The site on this bacterial Activator of Hsp90 ATPase homologue 1/2-like C-terminal domain-containing protein posed a problem of mixed chemistry. Aromatic and aliphatic side chains offered surface to bury, but they lay among acidic and polar groups that resist losing their water without a new partner. All structures here were computed, and every effect on binding was inferred from those models rather than measured.

Target sequence: MSAPTSPPPAQVTVSVSVLGSPDKAWHAFTDPGSIVEWNFASPDWCCPSAKNELREGGAFCYRMEARDGSFGFDFEGVFLELSFPTRIRYALGPDREVTVQFLQQGSTTLVSQSFIPESTHTLEQQKAGWQSILESYKKHVETAAAPRPSVH

Starting binder, an 87-residue minibinder: GIVEELLELYRNAKIEDLEKESRKIIKEYIKNTDDPEKVLEELKEAIRKEMNKYDWDFSLIMFLHKTYKEVVKFFKELEEKKKKKKQ

The predicted pose of the binder on its target:
Amino acid sequence: MSAPTSPPPAQVTVSVSVLGSPDKAWHAFTDPGSIVEWNFASPDWCCPSAKNELREGGAFCYRMEARDGSFGFDFEGVFLELSFPTRIRYALGPDREVTVQFLQQGSTTLVSQSFIPESTHTLEQQKAGWQSILESYKKHVETAAAPRPSVH
Amino acid sequence: GIVEELLELYRNAKIEDLEKESRKIIKEYIKNTDDPEKVLEELKEAIRKEMNKYDWDFSLIMFLHKTYKEVVKFFKELEEKKKKKKQ
């Protein structure tokens, strides 16, 4: 007879390796102008607006919408820790914390997100969804040209 | 209904099987429905319900949205067949 339960996993981690420094990766992860370019899991969705107060205790709200107009919701929360350029913690709700780490590995930065899954039964599905957003982020960081100066 | 079957699939299937198995569920369910608009509304409500949770699973939202689009596509194909048959 098997044990009645085992504890759920504490956290799961998804990651991508991006070209460039932790400073570059951190700024692309936190700048609203960048966030609107990558904060979606597939081409069928978009992030039409992003706002944040980039400080510990500051709020953020990134709008996610299906491009066909059928659905939308706010990806919103509060920053718990902002340790430039290596670490971000944020909360999406009670008991829903995410830790982001930026680890330099030579010419690349390993960017990871660790979170508590909704349930152990859908762990791989949840990881795939979070991984898809990180792949969008990687594409943005690695294909974006340096912004042209708007003046001066 | 279709939502309960899709949720059961999502929870129990291997990720590489989700698309194939969801199409089987869609086709079988749609063949037996007399109210296609109700099916679409049930899927939309399931997506909205998940979006309103504190612990929303955004991967589930994406799965259900992809399924919704497949249902819309299937109904459009049925309408096209009806037009060709009447001609």

At the outset, the binder's third and fourth helices covered the target's W45, F71 and F73, while binder F58 lay against target G129, W130 and I133. The end of the binder's first helix met target T122 and Q125. This design served as the current lead until a mutant outranked it.

The first mutant changed M to I at position 51 and K to M at position 69, and was expected to enhance affinity. In the third helix, M51 had touched target W45, F71 and F73, whereas the shorter I51 kept F73 alone. In the fourth, M69 still lay against target D44 but gave up lysine's salt bridge. The contacts did not explain the gain, and neither change could be credited separately. Both were carried forward.

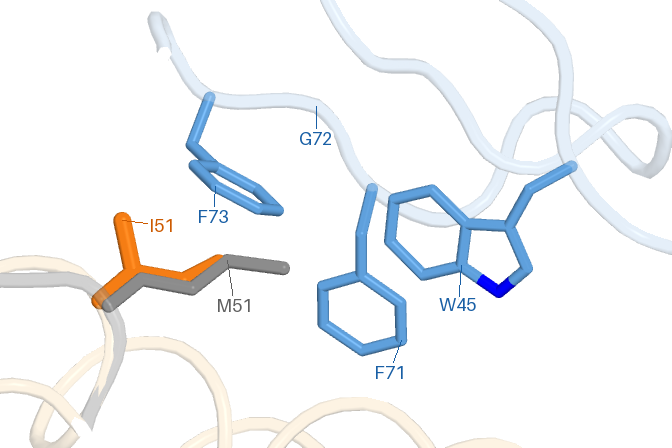
M to I at binder position 51 beside target W45, F71, G72 and F73, with the old side chain gray, the new one orange and target residues blue. Each close-up shows one of several predicted models, with close polar atoms joined by dashes; the text counts only contacts that most of the models share.

Changing L to V at position 40 was also expected to enhance affinity. Neither residue at this third-helix position held a steady contact with the target, so any benefit was presumably indirect, perhaps through the binder's own core. V40 joined the current lead.

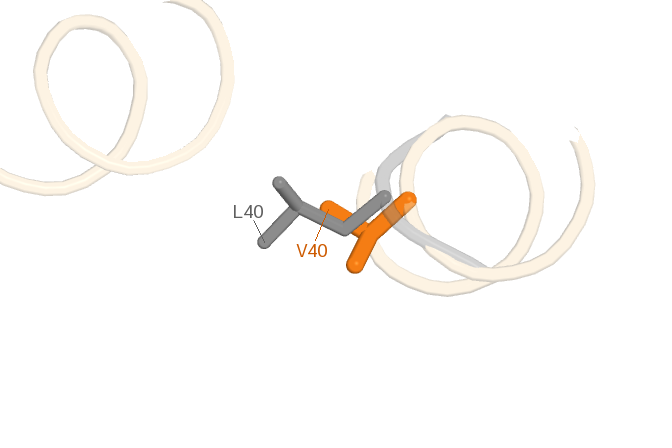
L to V at position 40, with no target residue near enough to draw.

The next mutant combined L to A at position 18 with I to T at position 47, and was expected to reduce affinity. In the second helix, A18 lost leucine's glancing contact with target Q125. In the third, T47 still met target F71, but a hydroxyl is a poorer neighbor for a phenyl ring than hydrocarbon. Either change might have been responsible, and neither was kept.

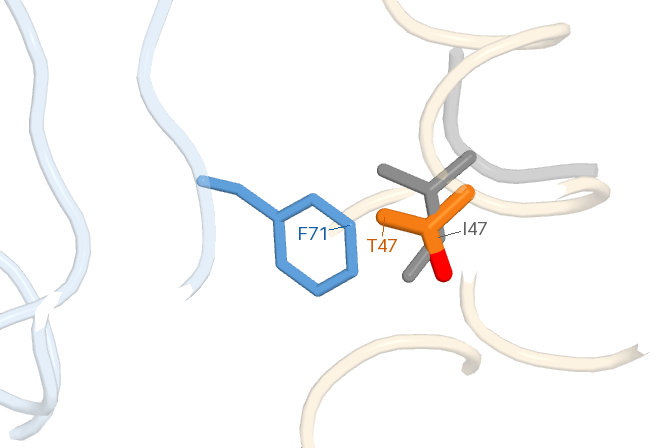
I to T at position 47 beside target F71.

With D to S at position 57 and F to V at position 58, affinity was expected to fall sharply. F58, at the start of the fourth helix, had reached target A41, M64, F73 and I133, while V58 met only G129 and I133. In the preceding loop, S57 removed a negative charge near target E118 but only grazed H121. The binder's A13 also lost its backbone hydrogen bond to target Q125. An underfilled hydrophobic pocket was a plausible cause, though the pairing left this unproven. Both changes were dropped.

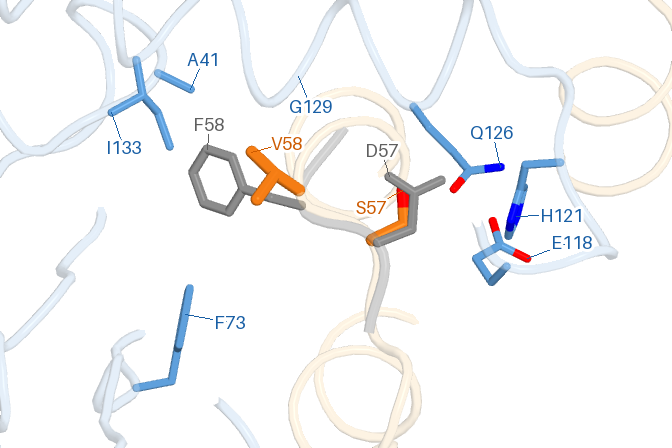
F to V at 58 and D to S at 57, with target A41, F73, E118, H121, G129 and I133.

A mutant with K to E at position 49 and M to L at position 62 was expected to enhance affinity. Third-helix position 49 had no steady target contact with either charge. In the fourth helix, M62 had touched only target A41, and L62 added S42 and W45. Branched leucine may have fitted this patch more closely, although a contribution from E49 could not be excluded. The current lead took both.

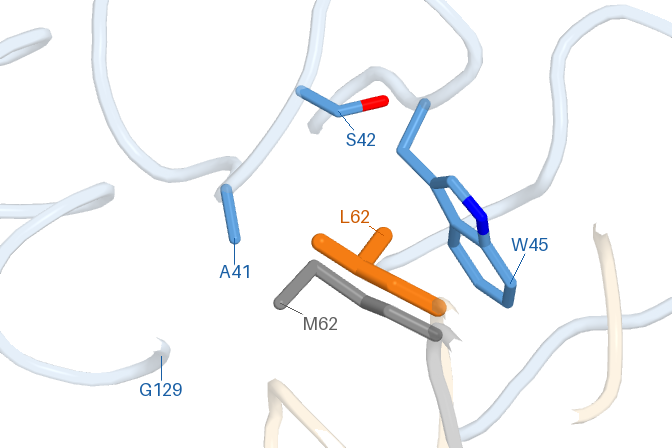
M to L at position 62, with target A41, S42, W45 and G129.

Changing D to Q at position 57 together with L to K at position 60 was expected to leave affinity about the same. D57 had by then formed a hydrogen bond to target H121, and Q57 bonded to E118 instead while lying against H121 and Q126. Fourth-helix K60, like leucine, only brushed H121. One polar arrangement seemed to have replaced another of similar value, and the current lead stood.

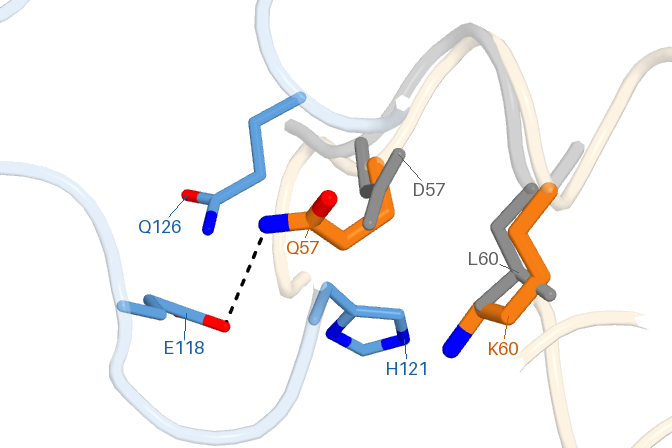
D to Q at 57 and L to K at 60, with target E118, H121 and Q126.

From A to G at position 46, no real shift in affinity was expected. Neither residue engaged the target steadily from this point in the third helix. Glycine generally destabilizes helices, but no cost was evident here, and A46 stayed.

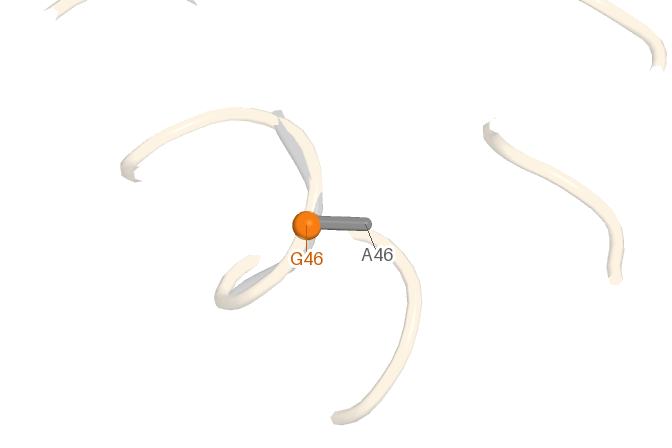
A to G at position 46, with no target residue in drawing range.

Together, W to Y at position 56 and F to M at position 58 were expected to reduce affinity. The loop's W56 had touched target R96, E118 and Q126 and made a backbone hydrogen bond to W130, whereas Y56 met only F73. M58 kept target F73, F75 and I133 but lost M64, G129 and W130. Both replacements covered less of the site, so the loss could not be assigned to one. Neither was adopted.

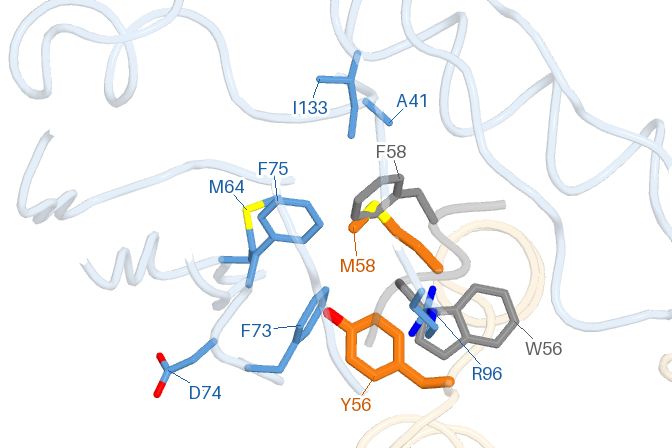
F to M at 58 and W to Y at 56, with target residues including F73, F75, R96 and I133.

On its own, L to A at position 60 was expected to reduce affinity. Both residues only skimmed target H121, so direct contact explained little. Nearby, binder D55 lost target F73 and binder W56 lost target E118, suggesting that a longer side chain at 60 helped position the loop. L60 remained.

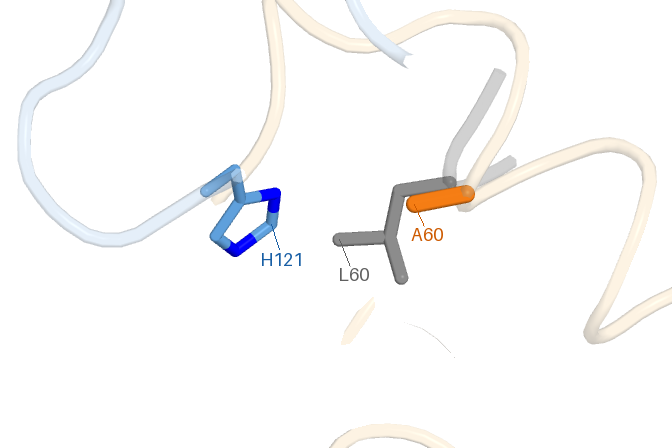
L to A at position 60 beside target H121.

The mutant with D to P at position 57 was likewise expected to reduce affinity. Proline rested against target H121 but could not reproduce aspartate's hydrogen bond, and binder Y54, D55 and W56 each lost a contact. The missing polar group or the constrained backbone may have been to blame, and D57 was retained.

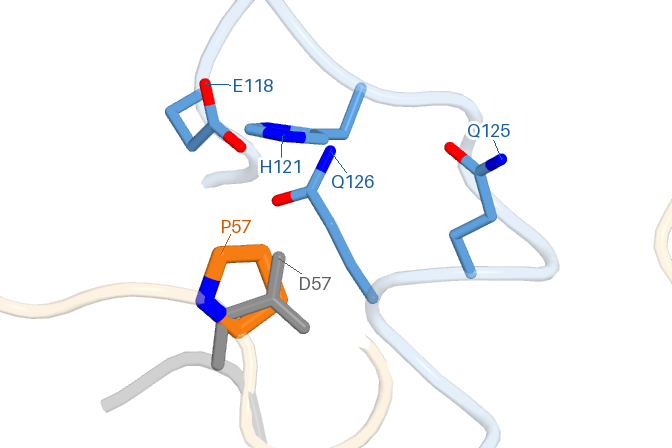
D to P at position 57, with target E118, H121, Q125 and Q126.

Changing Y to A at position 10 was expected to enhance affinity. This first-helix residue lost its ring contacts with target H121 and Q125 but kept its backbone hydrogen bond to Q125. Binder R11 gained a backbone-to-backbone hydrogen bond with target T122, while binder D57 bonded to target T120 and Y54 moved against it. Removing the ring probably let the binder settle closer to this polar loop. A10 entered the current lead.

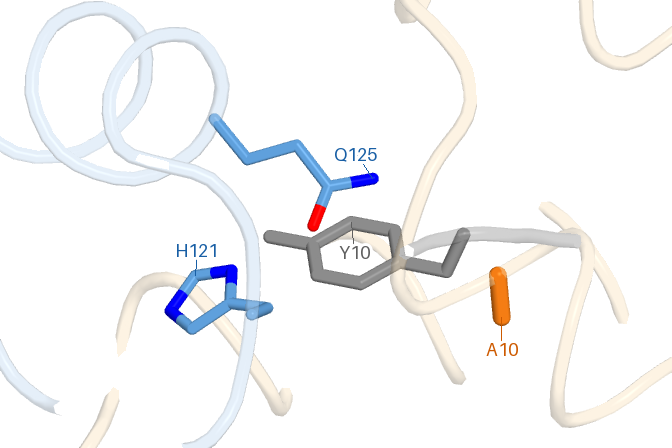
Y to A at position 10 beside target H121 and Q125.

Affinity was expected to hold steady with Y to F at position 68. Both rings lay against target S70 and F71 from the fourth helix, suggesting that the hydroxyl added little. The current lead kept Y68.

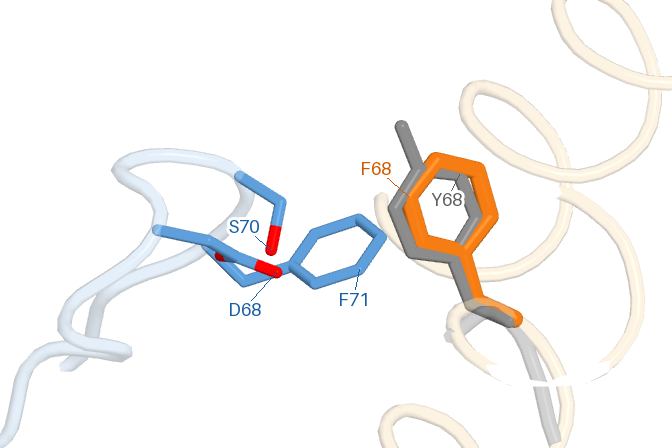
Y to F at position 68, with target D68, S70 and F71.

Changing L to I at position 60 was expected to reduce affinity. L60 now lay against target H121 and made a backbone hydrogen bond to it. I60 touched E118 and H121 but lacked that bond, and binder D57 lost its bonds to target T120 and H121. Branching close to the backbone may have disturbed this network, and the change was set aside.

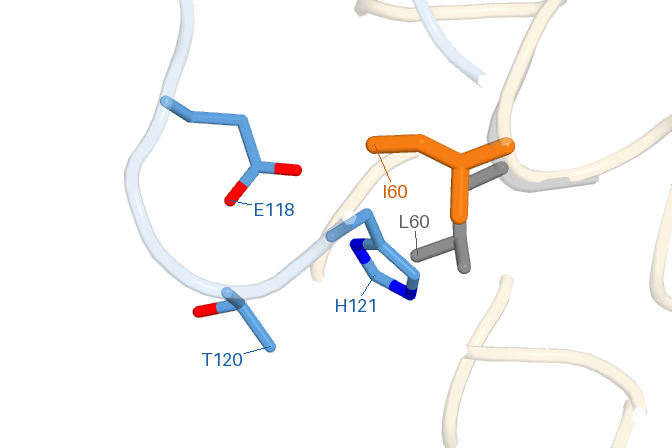
L to I at position 60, with target E118, T120 and H121.

For D to L at position 55, the expectation was reduced affinity. Leucine met target F73 from the loop just as aspartate had, but the hydrogen bonds from binder R11 to target T122 and binder D57 to target T120 disappeared. Aspartate may have mattered more for the loop's shape than for its own contact, and it stayed.

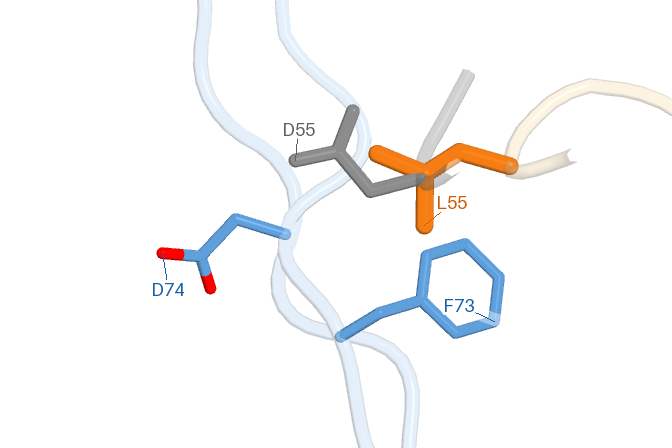
D to L at position 55 beside target F73 and D74.

Pairing D to L at position 55 with D to F at position 57 was also expected to reduce affinity. L55 again met target F73. F57 spread across target H121, Q125 and Q126 but gave up the hydrogen bonds to T120 and H121. Since L55 was unfavorable alone, the result showed only that F57 did not rescue it. Neither was carried forward.

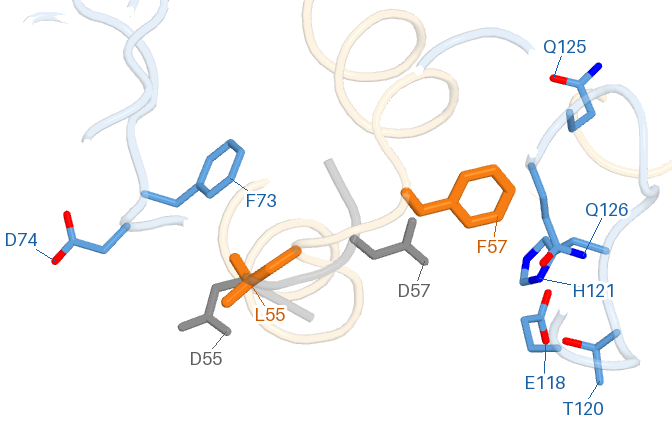
D to F at 57 and D to L at 55, with target residues including F73, T120, H121, Q125 and Q126.

The change from A to Q at position 13 was expected to be neutral for affinity. This loop residue bonded to target Q125 through its backbone, which either side chain allowed. Binder K14 gained a salt bridge to target E124, while binder D57 lost its bond to target H121. A13 was kept.

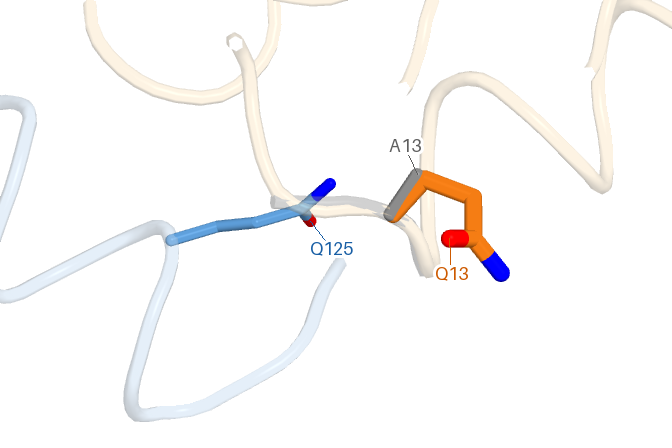
A to Q at position 13 beside target Q125.

Combining F to S at position 58 with L to A at position 62 was expected to reduce affinity greatly. S58 touched only target F73, abandoning F75, G129, W130 and I133, and A62 lost leucine's contact with target A41. Both changes stripped nonpolar bulk from the fourth helix, probably leaving the target's hydrophobic surface poorly covered. Both were discarded.

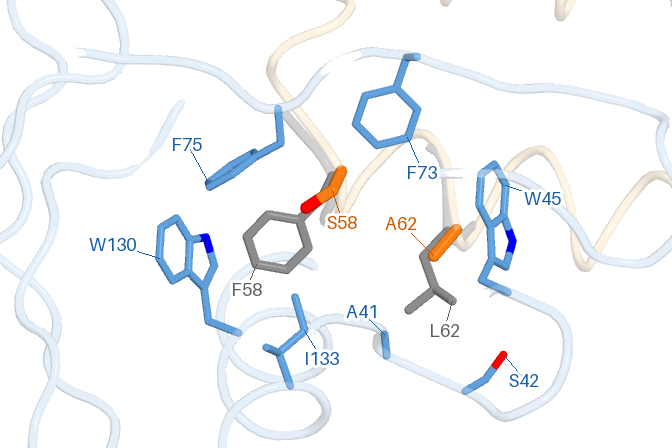
F to S at 58 and L to A at 62, with target residues including A41, F73, F75, W130 and I133.

The best design overall carried A10, V40, E49, I51, L62 and M69. It ranked far above the start in predicted binding, with a confidently modelled interface.

Final binder: GIVEELLELARNAKIEDLEKESRKIIKEYIKNTDDPEKVVEELKEAIREEINKYDWDFSLILFLHKTYMEVVKFFKELEEKKKKKKQ

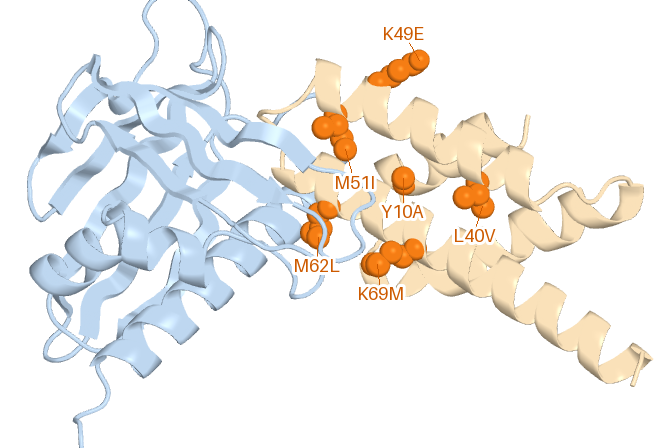
The final complex, with the target pale blue, the binder pale orange and side chains differing from the start as orange spheres.

Taken together, the predictions favored a hydrophobic center with a closely fitted polar edge. Binder F58 covered target F75, G129, W130 and I133, and every mutant replacing it fared worse, though each carried a second change. Aliphatic residues at binder positions 47, 51, 61 and 62 covered target F71, F73, W45 and A41. Binder H65, never varied, hydrogen-bonded to target W45, D68 and S70, and either aromatic ring tried served at binder position 68.

At the edge, the models favored a small residue at binder position 10, with the backbone at 10, 11 and 13 bonding to target T122 and Q125. They also favored aspartate at 55, a hydrogen-bonding side chain at 57 near target T120 and H121, and leucine over alanine or isoleucine at 60. They argued against shrinking the central hydrophobic residues, placing proline at 57, or trading the binder loop's aspartates for nonpolar bulk.